Student: The target is a BFN domain-containing protein from Loigolactobacillus, possibly just one domain of it: MKQIAGTIMLFDDNGEPNFLVTEKADRYHLLLTTQEAHKTPLASILGMLKWQLGVDVTMLRLSELSNVIIRGNDVSLFVFKWGTLTPQQLADNIEKLRQAGYTFERPKKLRGLLAEIDMSGVPHFD

The starting design is a 64-residue minibinder: SVKEYFRRNPQDLLFLANLYYEYGGDIEQLQELVEYFEKNDKDDEEIREVLKEVKKILKEILSR

In silico complex, binder last:
Amino acid sequence: MKQIAGTIMLFDDNGEPNFLVTEKADRYHLLLTTQEAHKTPLASILGMLKWQLGVDVTMLRLSELSNVIIRGNDVSLFVFKWGTLTPQQLADNIEKLRQAGYTFERPKKLRGLLAEIDMSGVPHFD
Amino acid sequence: SVKEYFRRNPQDLLFLANLYYEYGGDIEQLQELVEYFEKNDKDDEEIREVLKEVKKILKEILSR
Repeated sequence: MKQIAGTIMLFDDNGEPNFLVTEKADRYHLLLTTQEAHKTPLASILGMLKWQLGVDVTMLRLSELSNVIIRGNDVSLFVFKWGTLTPQQLADNIEKLRQAGYTFERPKKLRGLLAEIDMSGVPHFD
Repeated sequence: SVKEYFRRNPQDLLFLANLYYEYGGDIEQLQELVEYFEKNDKDDEEIREVLKEVKKILKEILSR
């Protein structure tokens, strides 16, 4: 069964990308799920965003998809961005995510997570 | 890439169309993908059939 990872990329006021992650046991993690029977990878990850995290998935755009290796497992990594949101819509989504335990963090804070990802098509971070 | 994902999974275009039909939302990316595949994959029978259905749904959304 193929594993599916997801994140949302959100640019801050400095133009730097921040990525949606959760912290468990002092480590950051991407959204992780498995492809459900009779669902596509996209339907599975959007379902998680919608039903578990409360995100309005109808305003998301798929920005990038990469196949990566994480700890020996093949993983489909979905990177989303929001389309046009009002400031209030954005703030509401960020607050819902925070209440579900998810925050946007800079790549500098995510070096440990990114080092676990073996990829050829995803940007590397120092 | 995004386009290659949908080329390999054309039914997800229909999934998105039905999602937007049911819940509303930003259809811009779906419209861009339809335009792209009509131009670049017109000879693919599966994609052509999916696009017929997607375009019908998009027309209904836009007529609301």

Where do they meet?

Tutor: The target offers a helical stretch around P41, L42 and A43, next to T40, and a strand running from L60 to L65, just after T58 and M59. The binder's first two helices cover target L42, while a loop and its third helix lie by target T58 to L62. All structures and binding effects here are predictions, not measurements.

Student: Is the predicted effect of F15L/Q29L on affinity positive, negative, or null?

Tutor: Strongly negative. In the starting design, binder F15 rests on target A43, while binder Q29 lies against target R61 and hydrogen-bonds to the backbone of target L62. Leucine cannot make that side-chain bond, but the mutant has no reliable pose, and the edits cannot be judged separately.

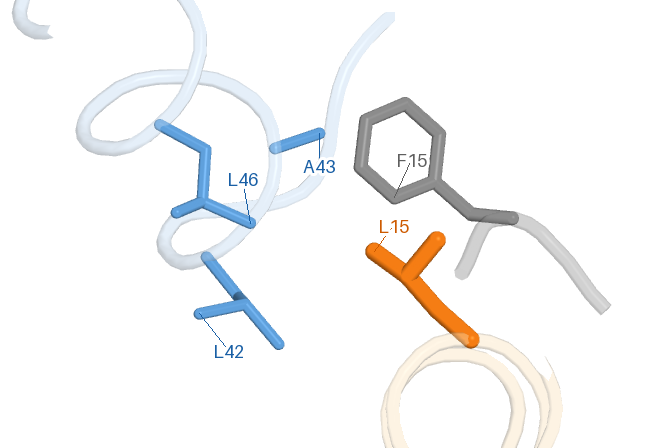
F15L near target L42, A43 and L46, with the old side chain gray, the new one orange and target residues blue. Throughout, dashed lines are the polar contacts of just the one model drawn; the description keeps to bonds found in a majority of the models.

Student: Would you label Q29A a predicted gain, loss, or neutral for binding?

Tutor: A large loss, with no dependable placement on the target. Alanine is too short to cover target R61 and has no polar group for the L62 backbone. This edit stands alone, so position 29 evidently matters.

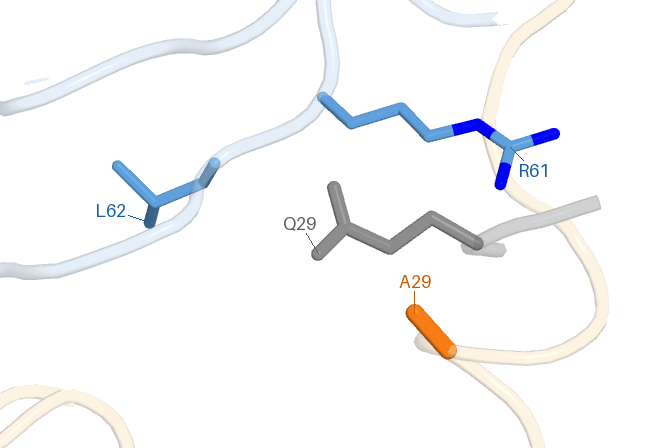
Q29A beside target R61 and L62.

Student: Does F15L/Y20R/Q29Y compromise predicted recognition of the target?

Tutor: No, it improves, and this becomes the parent sequence, the best so far, on which further edits build. Binder L15 keeps the contact with target A43, and Y29 preserves both of glutamine's interactions. Where binder Y20 only leaned on target T58, R20 also hydrogen-bonds to the backbones of target T58 and L60. Arginine's long, donor-rich side chain suits exposed carbonyls.

Elsewhere, binder Q11 meets target T40, G24 forms a backbone hydrogen bond to target T58, and D26 forms a salt bridge with target R61, though binder L16 eases off target L42. No edit can claim the gain alone.

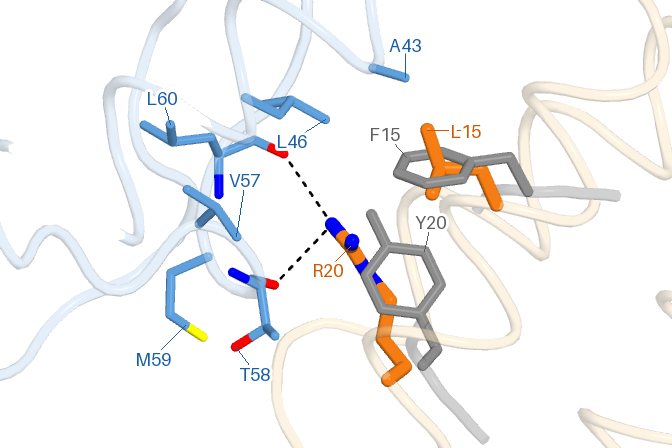
Y20R and F15L with target A43, L46 and V57 through L60.

Student: What about Y29F: is its predicted effect positive, negative, or null?

Tutor: Strongly negative. The ring still sits against target R61 and touches L62, but without the hydroxyl, the hydrogen bond to the L62 backbone disappears. So do the bond from binder G24 to target T58 and the salt bridge from binder E32 to target R61. I infer that position 29 needs a donor reaching the strand, which glutamine and tyrosine both supply.

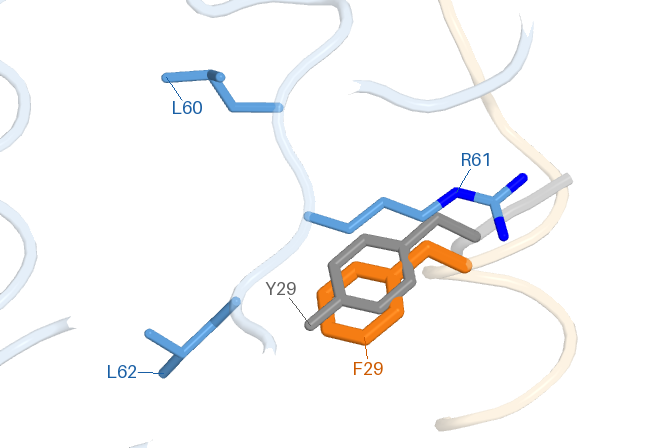
Y29F beside target L60, R61 and L62.

Student: Is Y5K/Y29N a gain, a loss, or neutral in modelled binding?

Tutor: A heavy loss, and the binder's position becomes uncertain. In the parent sequence, Y5 nestles among target P41, L42, L65 and F78 and hydrogen-bonds to the L42 backbone. Lysine would bring charge to that greasy patch, while asparagine at 29 may be too short to reach target L62. Either could be responsible.

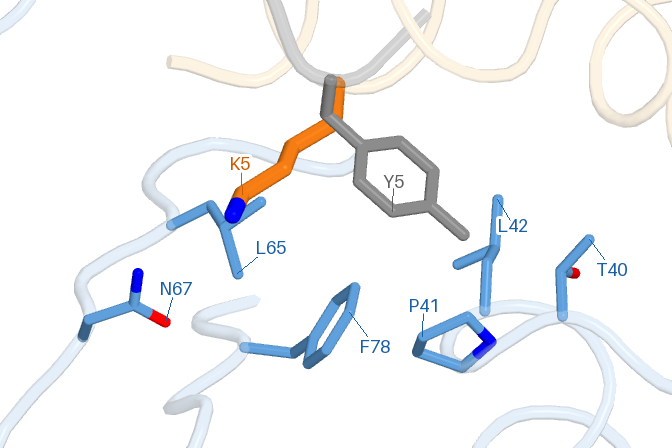
Y5K overlaid on the earlier design's pose, near target P41, L42, L65 and F78.

Student: Is E4I/D12M expected to compromise recognition?

Tutor: Yes, severely, leaving no trustworthy pose. Binder E4 touches target F125, while D12 hydrogen-bonds to target T40 and lies against T40 and L42. Methionine is a poor substitute for that carboxylate's hydrogen bonding, which is a plausible cause, though E4I may contribute.

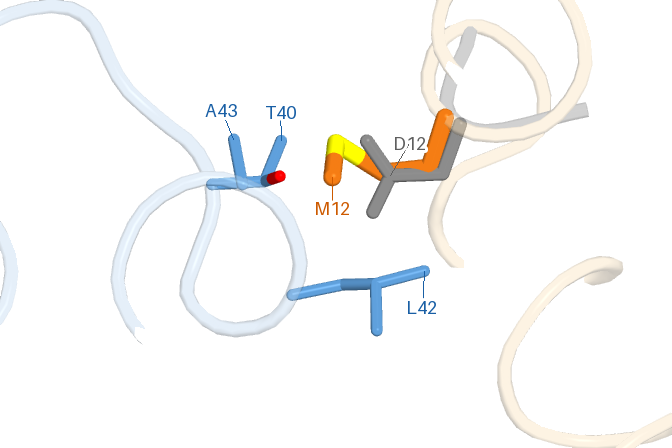
D12M overlaid on the earlier design's pose, near target T40, L42 and A43.

Student: Which way does R8Q/D26W move predicted affinity, if at all?

Tutor: Far down, with no settled binding mode. Binder R8 only grazes target F125. Binder D26 does more: its backbone bonds to that of target T58, it touches M59, and it pairs with R61. Tryptophan removes the charge and may crowd the loop, although its effect is not isolated.

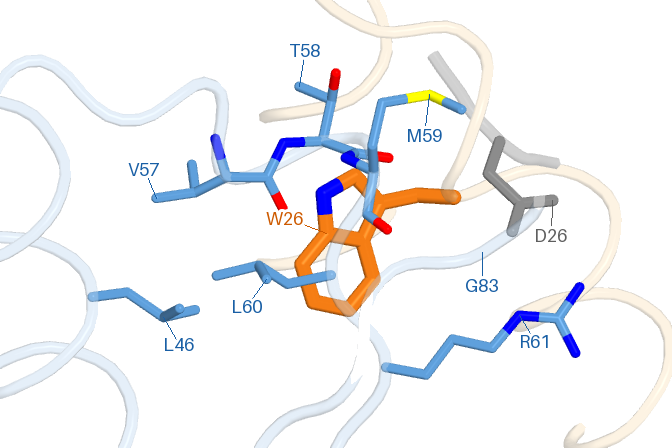
D26W overlaid on the earlier design's pose, near target V57 through R61 and G83.

Student: How would you label L19A/Y23L for predicted binding?

Tutor: A gain, and it is the new parent sequence. Binder L19 only brushes target L46, V57 and T58, and A19 retains a faint touch on T58. Position 23 trades tyrosine's contact with target K50 for leucine's with T58. Smaller side chains may let the second helix settle better, but the contacts do not show which edit helps.

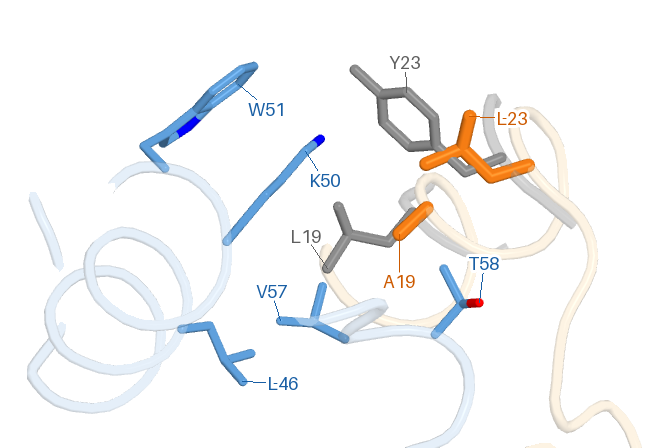
Y23L and L19A with target L46, K50, W51, V57 and T58.

Student: Does R20A compromise recognition in the predictions?

Tutor: Yes, badly. Binder R20 lies on target T58 and bonds to the backbones of T58 and L60, whereas alanine makes no lasting contact. This single edit shows how much the parent sequence relies on arginine, probably for its reach and its donors.

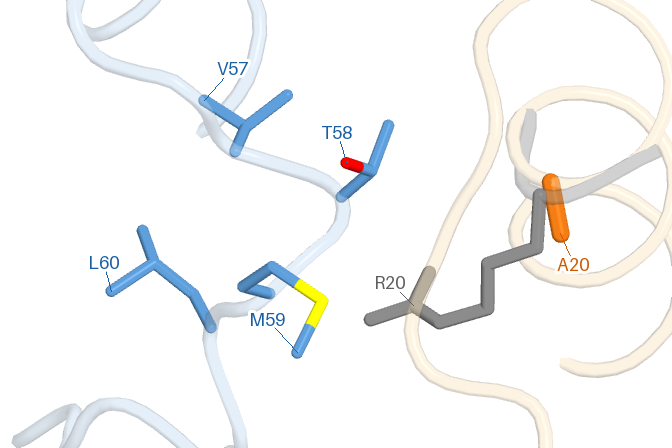
R20A near target V57, T58, M59 and L60.

Student: Is the computed effect of R8K/Y29E on affinity positive, negative, or null?

Tutor: Very negative, and no convincing complex emerges. Binder R8 now rests on target F125, and lysine at least keeps its charge. Glutamate at 29 might seem a good partner for target R61, but it cannot donate a hydrogen bond to the L62 backbone. That fits the Y29F result, without clearing R8K.

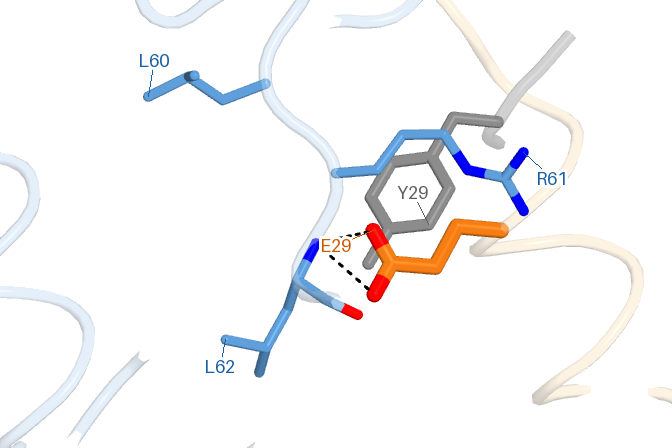
Y29E beside target L60, R61 and L62.

Student: Gain, loss, or neutral for E4V/N9Q/E28N?

Tutor: A large predicted loss, without a credible pose. In the parent sequence, E4 touches target F125, N9 touches target T40, and E28 just skims target R61. These modest contacts do not explain so large a drop.

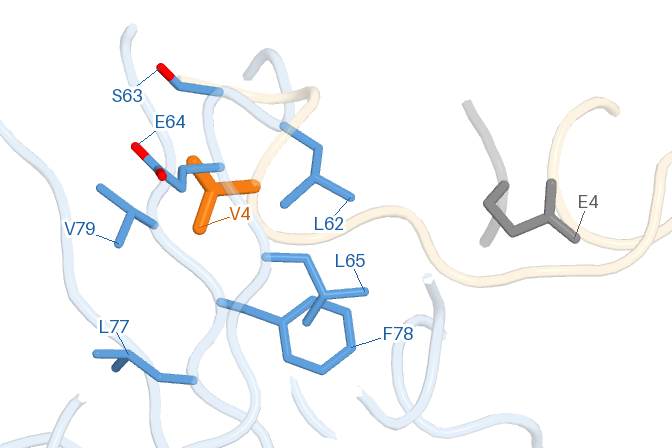
E4V overlaid on the earlier design's pose, near target L62 through L65 and F78.

Student: Would D12E/Y29I/E60K compromise modelled recognition?

Tutor: Yes, greatly, and the docking is unresolved. Glutamate keeps the charge of binder D12, but its extra length may spoil the bond to target T40. Isoleucine at 29 lacks a side-chain donor for target L62. Binder E60, in the fourth helix, has no stable target contact, so I suspect the other edits more.

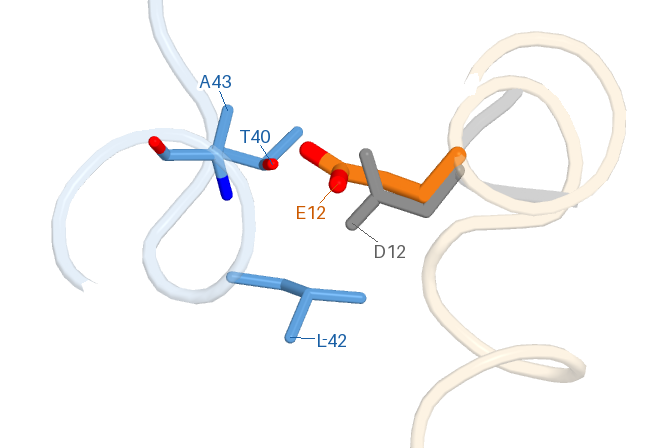
D12E overlaid on the earlier design's pose, near target T40, L42 and A43.

Student: What effect is N9S/L23S/Y29H predicted to have on affinity?

Tutor: A strongly negative one, with no firm placement. The serines shorten binder side chains that touch target T40 and T58. Histidine can donate a hydrogen bond, but perhaps not with the reach or angle needed for target L62. The three effects cannot be separated.

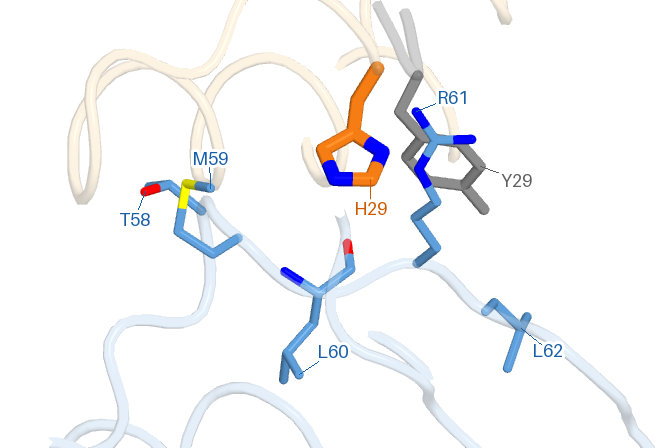
Y29H near target T58 through L62.

Student: Do the predictions label Y5F/L16V/E32A a gain, a loss, or neutral?

Tutor: A major loss, again with an uncertain pose. Phenylalanine keeps the ring of binder Y5 but drops the hydroxyl that presumably bonds to the target L42 backbone. Alanine removes binder E32's salt bridge to target R61. Binder L16 hardly meets target L42 and L46, but valine could weaken its helix. Any of these might matter.

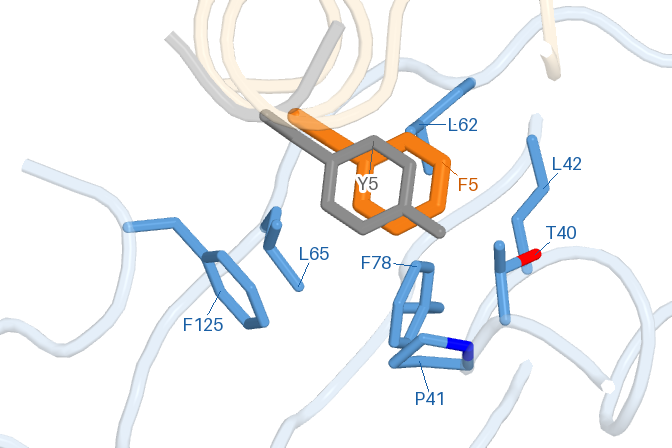
Y5F overlaid on the earlier design's pose, near target P41, L42, L65 and F78.

Student: Is recognition expected to suffer with D26S/E28K?

Tutor: Yes, sharply, and no reliable arrangement remains. Serine could keep the backbone bond to target T58, but not binder D26's salt bridge to target R61. Lysine at 28 puts positive charge near that same arginine. Lost attraction and added repulsion are a reasonable guess.

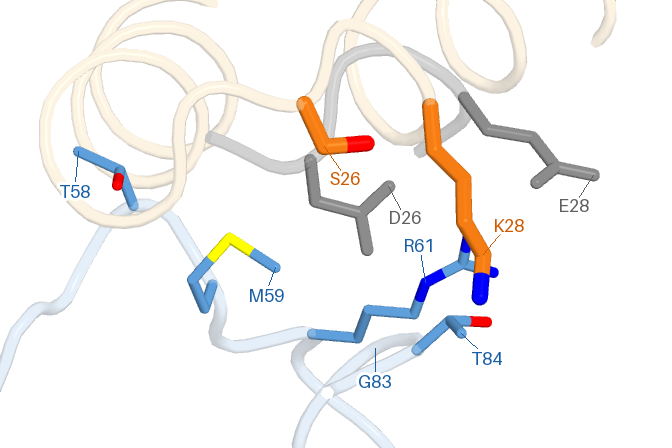
D26S and E28K overlaid on the earlier design's pose, near target T58, M59, R61, G83 and T84.

Student: Is the predicted effect of L23N positive, negative, or null?

Tutor: Positive, so it becomes the parent sequence. Binder L23 lies against target T58, whereas N23 only brushes it. A polar side chain may suit this spot, but the contacts do not explain the gain.

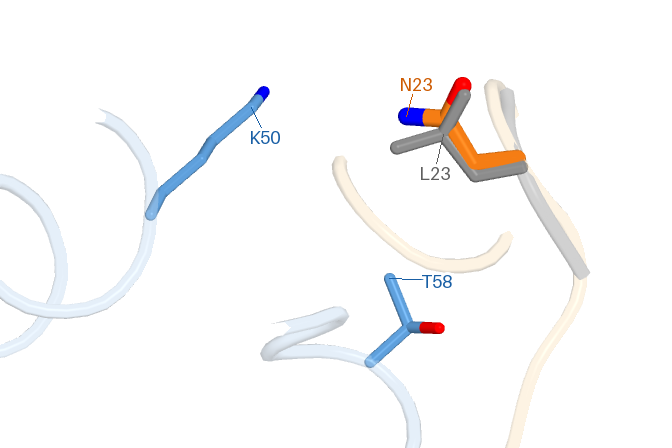
L23N near target K50 and T58.

Student: Which design comes out best overall?

Tutor: That one, carrying F15L/L19A/Y20R/Y23N/Q29Y. It has a confidently modelled interface and is predicted to bind far better than the starting design: SVKEYFRRNPQDLLLLANARYENGGDIEYLQELVEYFEKNDKDDEEIREVLKEVKKILKEILSR

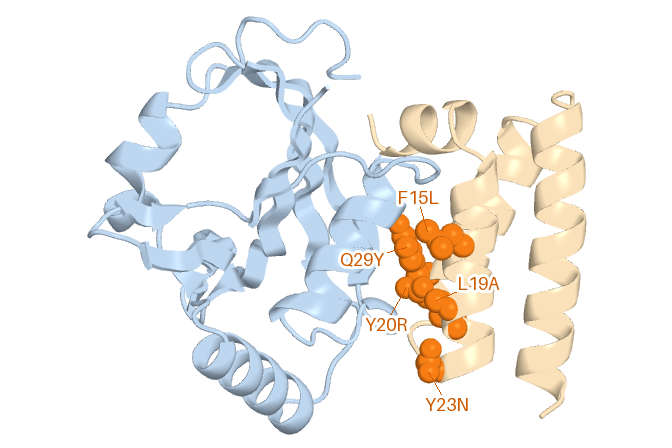
The whole final complex, with the target pale blue, the binder pale orange and side chains that differ from the start as orange spheres.

Student: So what does this target want from a binder?

Tutor: The predictions favor side chains that hydrogen-bond to its exposed backbone. The clearest cases are arginine at binder position 20, reaching target T58 and L60, and tyrosine at 29, reaching target L62, where glutamine also makes the bond. Binder G24 and D26 add backbone bonds to target T58, while acidic D26 and E32 pair with target R61.

Around target L42, they favor keeping binder Y5 in the hydrophobic patch, F6 on L42, D12 bonded to target T40 and L15 on target A43, although these positions only change in combination or not at all. Binder positions 19 and 23 need little bulk, with alanine and asparagine in the best design.

They argue most clearly against truncating binder R20 or removing the donor at 29, and more tentatively against replacing binder Y5 or D12, or stripping negative charge from around target R61.